# Reshaping a minibinder's helix-and-strand interface

The starting design is a 65-residue minibinder that lays a helix and a strand against an SMP-30/Gluconolactonase/LRE-like region domain-containing protein.

Target sequence, possibly a single domain: MSDMHDQKVLKVAPTGAFEVVVQLADDQPSGLGWLPNGDLLIVAMSSRRLLRFDGSEISVHADLSELASGLCNDMVVDKTGRAYVGNFGFDLHNGAAQRNAELILVEPDGTARCVNDEVLFPNGTVITPDDATLIVAETLAGRLTAFDLDSNGDLSHRRVWAQLPKGAVPDGICLDAGGGIWSASPSTNNCIRQIEGGAVTHEISLERGAFACMIGDDQLYILTSTTSKPDQCKIKREARVEVYPAPYRAAGRP

Starting binder: MRDIEFIRFLRELFQHLGGGSFTAEVLAEEDDTVTLRMEPVDDPDNEMIVTMPKKVLRPMLEALS

The two are predicted to dock like this:
């Protein structure tokens, strides 16, 4: 067992980056991304900050508490080191009314600004290989929404990239080299590949809700889990990392 | 599979455990998969049984040994 059980329970041998993320558990670390120089960026959900790990020390890269209306969540980092950070937009855990959230751009020097405020519960986010399009999962709207990405990092031309099938919501997403996006849907127990316009090209039906997906080599990895609601889970909670053939390799960012 | 994608994917898994520290115990090993009991340190009654391919867990197992 790891010697970190009291404060940091888990080490990952291939890199020290996961070790750092476990140490930040009180901040509820979420989105991860790497700067071009290899420094790790970590979203601290509770404090609404973006932290930076340089291989030795953690520092505050940006304080987002004045910009983000809710807990910070996922992010994507572009090739120049700009980070796009989403947040819940409302106090999810205390029953507040849903509202649109911000996408916050954090420059490599740590300066931050809101670049869009019209996304409903932004979650997984990708950037196309040509660096021209950012696409965000709007979980509570059941859609993937695209923006043009300019050379200053600003977003424009907000449009629906794909509406998910009825009842599905996108949590984790990943982009592939065929120009499709896979969405993990916890509500419909599937992982769905769509192309721009919303046509479903592939669907994987699962026994449990899907929360994250990624492509490694020619394989699609899907994180599946039983319901997270305590009163629905009298039986032991169960999760799996399931593996399926990927029709295309990974593309874009992350 | 790149290390960056692997770490990010494992972090997503640990988010489902409540985002905090946890302990992990190997319950079973099969040819290609491993099954773990993962218990949040701050809420050990909120455990999760996790099954995954050994290649996904191998770097974590090396850190635990």
């Amino acid at each position: 067992m790891s010697d970190m059980h009291d404060q940091k329970v888990l080490k990952v041998a291939p890199t020290g980056a996961f070790e750092v993320v476990v140490q930040l558990a009180d901040d509820q670390p979420s989105g991860l991304g790497w700067l071009p120089n290899g420094d790790l960026l970590i979203v601290a959900m509770s404090s609404r900050r973006l932290l930076r790990f340089d291989g030795s020390e953690i520092s505050v890269h940006a304080d987002l508490s004045e910009l983000a209306s809710g807990l910070c969540n996922d992010m994507v980092v572009d090739k120049t080191g700009r980070a796009y950070v989403g947040n819940f937009g409302f106090d999810l855990h205390n029953g507040a009314a849903q509202r649109n959230a911000e996408l916050i751009l954090v420059e490599p020097d740590g300066t931050a600004r809101c670049v869009n405020d019209e996304v409903l519960f932004p979650n997984g986010t990708v950037i196309t290989p040509d660096d021209a399009t950012l696409i965000v999962a709007e979980t509570l709207a059941g859609r993937l929404t695209a923006f043009d990405l300019d050379s200053n990092g600003d977003l424009s031309h907000r449009r629906v990239w794909a509406q998910l099938p009825k009842g599905a919501v996108p949590d984790g997403i990943c982009l592939d080299a065929g120009g499709g996006i896979w969405s993990a849907s916890p509500s419909t127990n599937n992982c769905i590949r769509q192309i721009e316009g919303g046509a479903v090209t592939h669907e994987i039906s699962l026994e449990r809700g899907a929360f994250a997906c990624m492509i490694g080599d020619d394989q699609l990895y899907i994180l599946t889990s039983t319901t997270s609601k305590p009163d629905q889970c009298k039986i032991k909670r169960e999760a799996r990392v399931e593996v399926y053939p990927a029709p295309y390799r990974a593309a874009g960012r992350p | 599979m790149r290390d960056i994608e692997f770490i990010r994917f494992l972090r997503e898994l640990f988010q489902h455990l409540g985002g905090g520290s946890f302990t992990a115990e190997v319950l079973a090993e099969e040819d290609d998969t491993v099954t773990l009991r993962m218990e949040p340190v701050d809420d050990p009654d909120n455990e999760m049984i996790v099954t995954m391919p050994k290649k996904v867990l191998r770097p974590m197992l090396e850190a635990l040994s």

On the binder's first helix, Phe9 sits in a hydrophobic patch around target Met214, Tyr221 and Val241, while Arg8 forms a salt bridge with target Asp74. The binder's third strand pairs with the target backbone from Arg237 to Val241, and its second helix leans on target Tyr221.

All structures and binding effects here are computed, not measured. Each mutant is built on the best design so far, called the reference, and compared with it.

## 1. L13Y, M52L and M60Q

Leu13 on the binder's first helix touches target Leu223, and Met52 on its third strand touches target Val241. Met60, on its second helix, has no stable partner. With these replacements, predicted binding drops sharply.

The mutant cannot be placed on the target with confidence. Tyrosine may crowd the interface, but any of the three changes could be responsible.

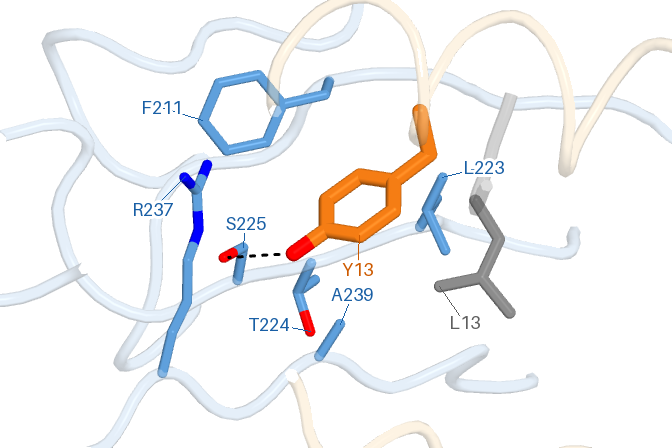
L13Y is shown near target Phe211 and Leu223, with the old side chain gray, the new one orange and target residues blue. Each close-up shows one of several predicted models, with close polar atoms joined by dashes; the text follows the consensus of the predictions, so the two can differ.

## 2. R11N

Arg11, on the binder's first helix, lies against target Val21 and Leu32 and hydrogen-bonds to the backbone of Pro29. If tested, R11N is expected to come out ahead of the reference.

Asparagine keeps both packing partners and bonds to the target backbone at Ser30 instead. Binder Gln15 also reaches that serine, so the shorter side chain may let the helix settle better. This mutant becomes the reference.

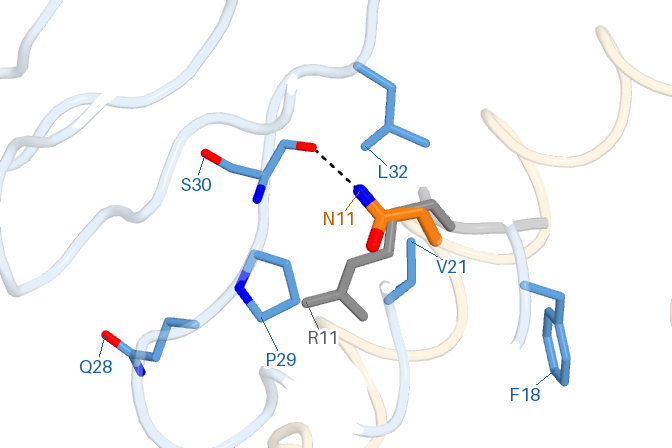
R11N is shown with target Val21, Pro29, Ser30 and Leu32.

## 3. P53Y

Pro53, on the binder's third strand, rests against target Val241 and Val243. The predicted binding outlook for tyrosine here is strongly negative.

The new ring retains only target Val243. Proline's compact shape and constrained backbone probably suit this spot better than a large aromatic group does.

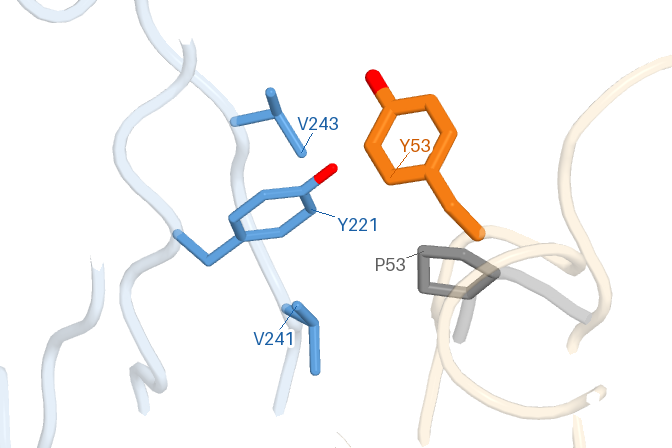
P53Y appears beside target Tyr221, Val241 and Val243.

## 4. E5G, F9M and Q15M

Along the binder's first helix, Glu5 grazes target Met214, Phe9 occupies the hydrophobic patch, and Gln15 touches target Ser30 and bonds to the backbone of Pro29. Given these replacements, modelled binding rises.

Binder Met9 covers much the same patch, exchanging target Ile222 for Leu223. Gly5 of the binder stays marginal, and its Met15 keeps the packing without the hydrogen bond. Salt bridges form from binder Arg2 and Arg8 to target Asp217 and Asp74, respectively. A flexible methionine may ease the helix into place, though the credit cannot be divided. All three replacements carry forward.

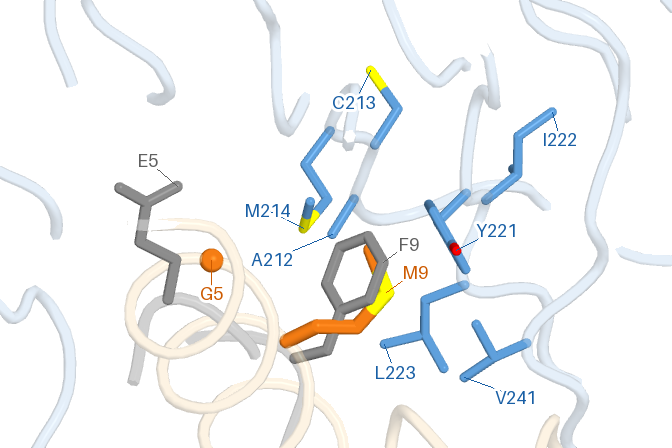
F9M and E5G are shown with target Met214, Tyr221, Leu223 and Val241.

## 5. R8K, E12K and L27I

Binder Arg8 pairs with target Asp74, bonds to the Leu32 backbone and touches Trp34 and Pro254. Binder Glu12 meets target Ala212, close to the like charge of Asp74, while Leu27 on the binder's first strand has no lasting contact. In a test, this mutant should come out level with the reference.

Binder Lys8 keeps both polar interactions, and Lys12 pairs with target Asp171. The bridge to target Asp217 disappears, however, perhaps offsetting that gain. The reference stands.

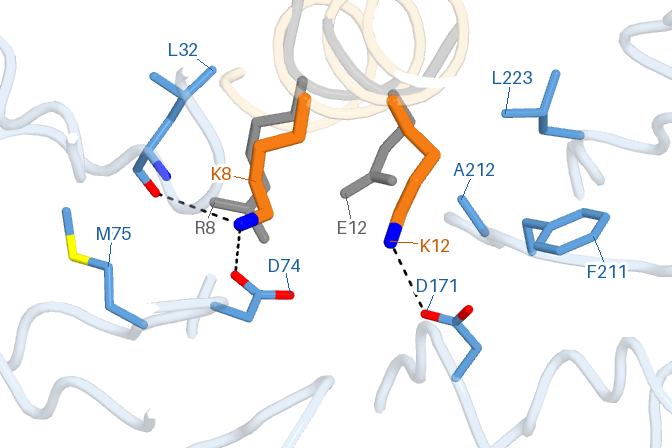
R8K and E12K appear among target Leu32, Asp74, Asp171 and Phe211.

## 6. H16E

His16, late in the binder's first helix, touches target Phe211 and bonds through its backbone to target Arg237. The computed outlook for binding is neutral.

Glutamate gives up the aromatic contact but preserves the hydrogen bond, suggesting that the histidine ring is dispensable.

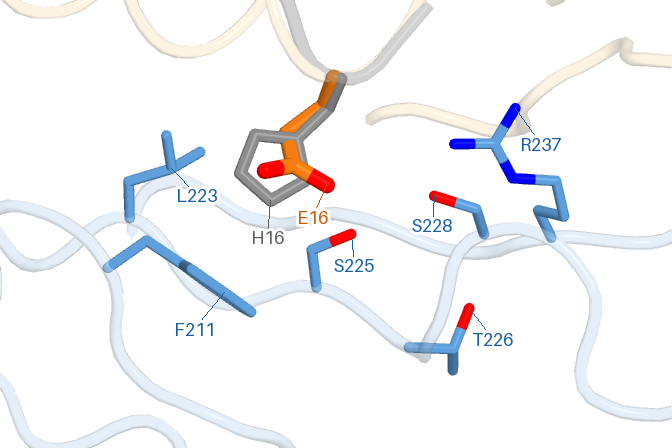
H16E is shown near target Phe211 and Arg237.

## 7. R2M, N11H and V26K

Binder Arg2 meets target Gly216 and Asp217, and binder Asn11 meets target Ser30 and Leu32. Val26, on the binder's first strand, is off the interface. With this set, predicted binding stays level.

Binder Met2 touches the same residues without a salt bridge. Histidine keeps the bond to the target Ser30 backbone and adds contact with Pro29, so it seems able to do asparagine's job. None of the three is retained.

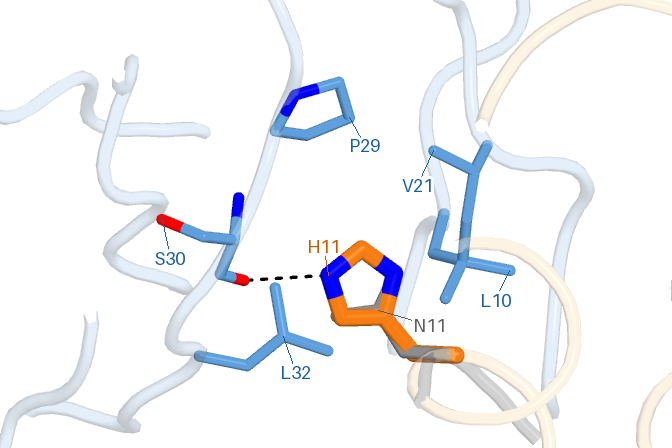
N11H is drawn with target Pro29, Ser30 and Leu32.

## 8. R8K

Here binder Arg8, which spans target Leu32, Trp34, Asp74 and Pro254, is replaced alone. If tested, the mutant is expected to match the reference.

The binder shifts, and lysine keeps the backbone hydrogen bond and packing, but the bridges to target Asp74 and Asp217 are lost. Apparently neither is essential when the other contacts hold.

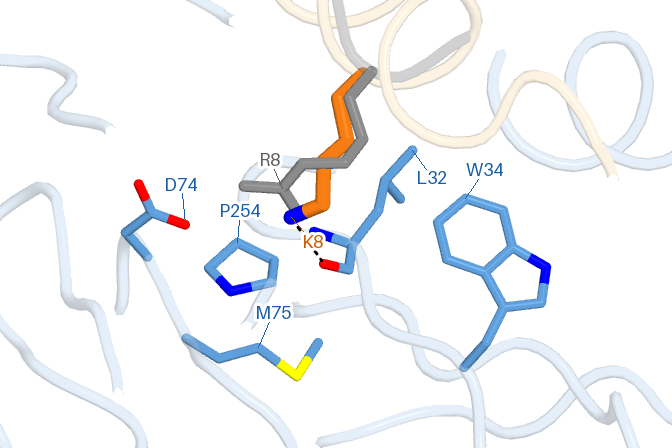
R8K appears with target Leu32, Trp34, Asp74 and Pro254.

## 9. I7L, R8K and V41L

The lysine replacement now accompanies changes at binder Ile7, which touches target Trp34, and binder Val41, a loop residue without a regular partner. The predicted binding outlook is neutral.

In a shifted pose, binder Leu7 reaches target Leu32 and Leu40, while binder Lys8 pairs with target Asp74 but loses its backbone hydrogen bond. This looks like an exchange of comparable contacts.

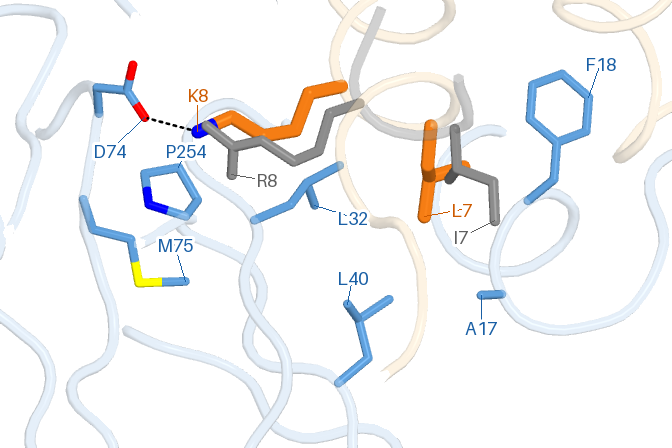
R8K and I7L are shown near target Leu32, Leu40 and Asp74.

## 10. T51E

Thr51, on the binder's third strand, makes backbone hydrogen bonds with target Ala239 and Val241 and lies against Arg240. Given glutamate here, modelled binding is essentially unchanged.

The strand pairing survives and a salt bridge to target Arg240 forms, but the binder moves and its Phe14 leaves target Phe18. That loss, or the cost of desolvating the charges, may cancel the benefit.

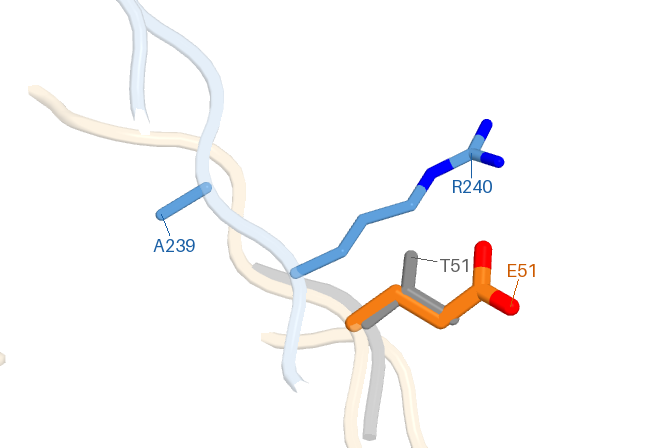
T51E is drawn beside target Ala239 and Arg240.

## 11. I7L

Binder Ile7, resting on target Trp34, now changes alone. Put to a test, this mutant should finish about even with the reference.

Leucine trades that tryptophan for target Ala17, Phe18, Leu32 and Leu40. The broader contact brings no clear advantage, probably because either aliphatic side chain serves this hydrophobic surface adequately.

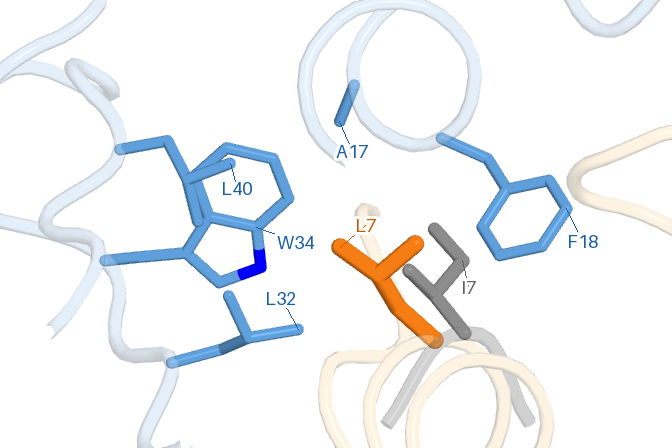
I7L appears among target Phe18, Leu32, Trp34 and Leu40.

## 12. F6L, E12S and G18A

On the binder's first helix, Phe6 lies against target Met214 and Tyr221, and Glu12 against target Ala212. Binder Gly18, in the following loop, brushes target Gln28. The computed binding outlook is markedly negative.

Binder Leu6 retains only target Tyr221, serine scarcely reaches target Ala212, and alanine has no stable partner. The pose shifts, separating binder Phe14 from target Phe18. Reduced packing by the smaller helix residues is a plausible cause, though no replacement is isolated.

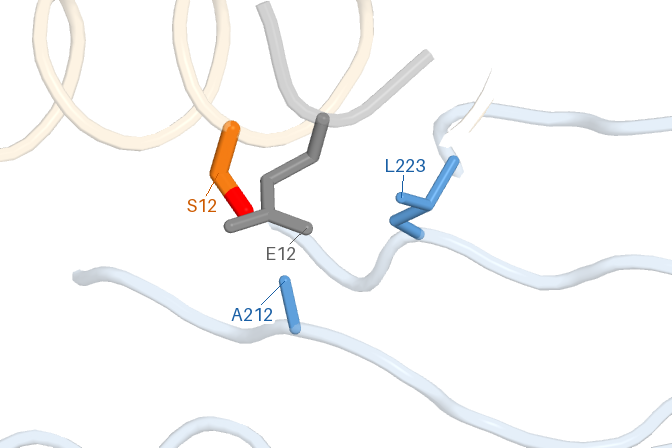
E12S is shown with target Ala212 and Leu223.

## 13. E25R, L27F and M60V

Glu25 and Leu27, on the binder's first strand, make no persistent target contact, whereas its Met60 touches target Phe18 in the current reference. With these replacements, predicted binding falls steeply.

None of the new side chains engages the target. The binder moves, losing its Phe14 contact with target Phe18 and the bridge to target Asp74. Valine may be too short to stand in for methionine, or the strand changes may disturb the fold.

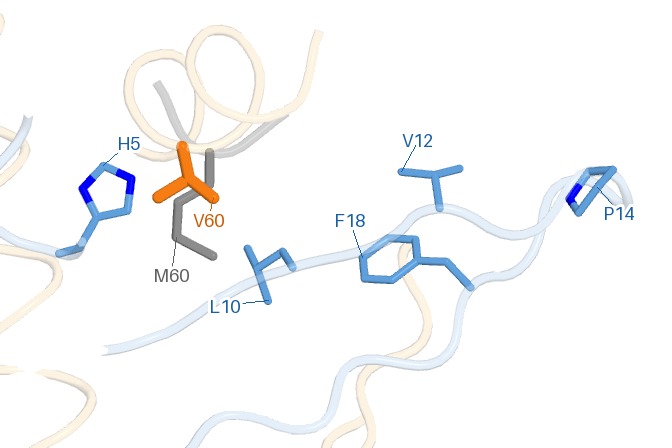
M60V appears near target Leu10, Val12 and Phe18.

## 14. R2K

Arg2, at the start of the binder's first helix, touches target Gly216 and pairs with Asp217. If tested, R2K is expected to tie with the reference.

Lysine holds neither contact, which suggests that this peripheral salt bridge contributes little.

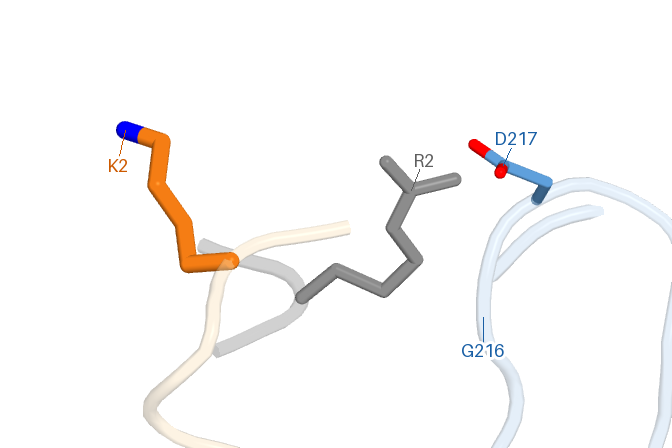
R2K is shown beside target Gly216 and Asp217.

## 15. F6I

This replacement changes only binder Phe6, the ring against target Met214 and Tyr221. The predicted outlook for binding is negative.

Isoleucine only skims target Met214 and loses Tyr221 as the pose shifts. The bridge to target Asp217 also goes, but other mutants tolerate that, so lost aromatic packing is the likelier cause. This also fits the mutant containing F6L.

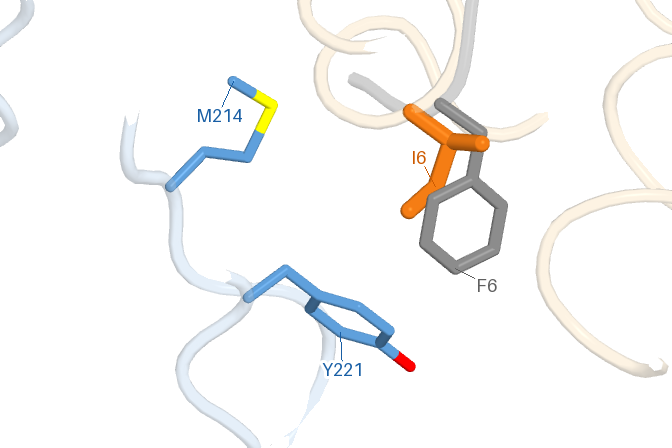
F6I is drawn with target Met214 and Tyr221.

## 16. G5M, L17R and N46E

Gly5 and Leu17, on the binder's first helix, lightly touch target Met214 and Arg237, respectively. Binder Asn46, in a loop, holds that arginine through backbone and side-chain hydrogen bonds. Given these replacements, computed binding drops substantially.

Binder Met5 gains packing against target Met214, Gly216 and Tyr221, but the new arginine finds no partner and the glutamate releases target Arg237. Binder Arg8 also loses both polar interactions. Added bulk under the helix and the broken loop contacts could each contribute.

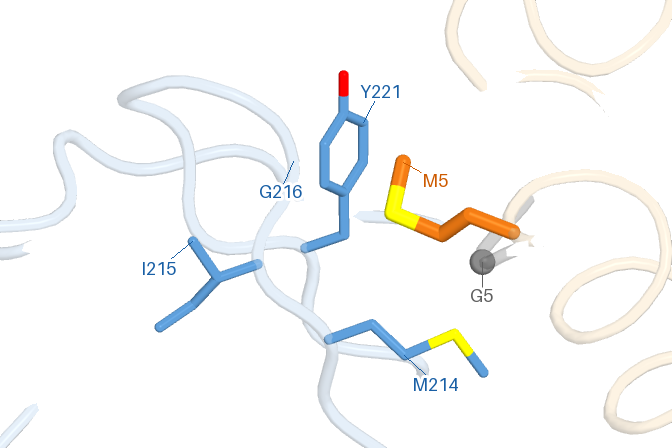
G5M appears near target Met214, Gly216 and Tyr221.

## What this target wants from a binder

The best design is mutant 4, which carries E5G, F9M, R11N and Q15M and is predicted to bind far better than the start.

Its sequence: MRDIGFIRMLNELFMHLGGGSFTAEVLAEEDDTVTLRMEPVDDPDNEMIVTMPKKVLRPMLEALS

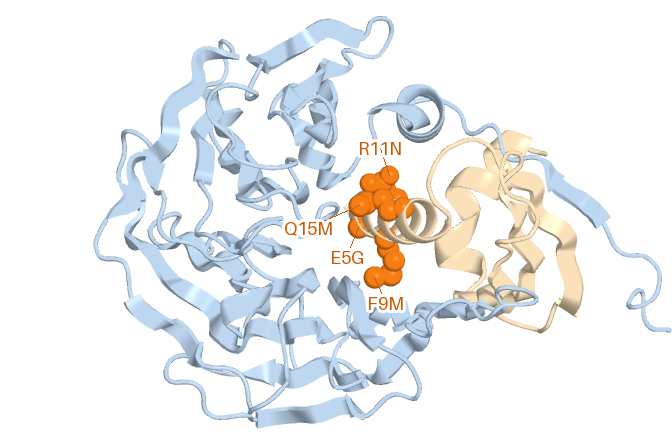
The whole complex shows the target in pale blue and the binder in pale orange, with side chains changed from the start as orange spheres.

The predictions favor a first helix with hydrophobic side chains against target Met214, Tyr221 and Leu223: phenylalanine at binder position 6 and, in the best design, methionine at 9 and leucine at 13. At binder position 11, they prefer asparagine to arginine, with a hydrogen bond to the target Ser30 backbone. Position 7 accepts isoleucine or leucine, and position 8 either long basic side chain.

They also favor preserving the backbone pairing through binder positions 49 and 51, with proline at 53. Binder Asn46 against target Arg237 and binder Met60 against target Phe18 look worth keeping, although that evidence, like the evidence for Gly5, Met9 and Leu13 of the binder, comes from combined replacements.

The clearest things to avoid are a bulky tyrosine at binder position 53 and a smaller aliphatic residue at 6. New salt bridges bring no predicted gain in mutants 5 and 10, so close fit appears to matter more here than added charge pairs.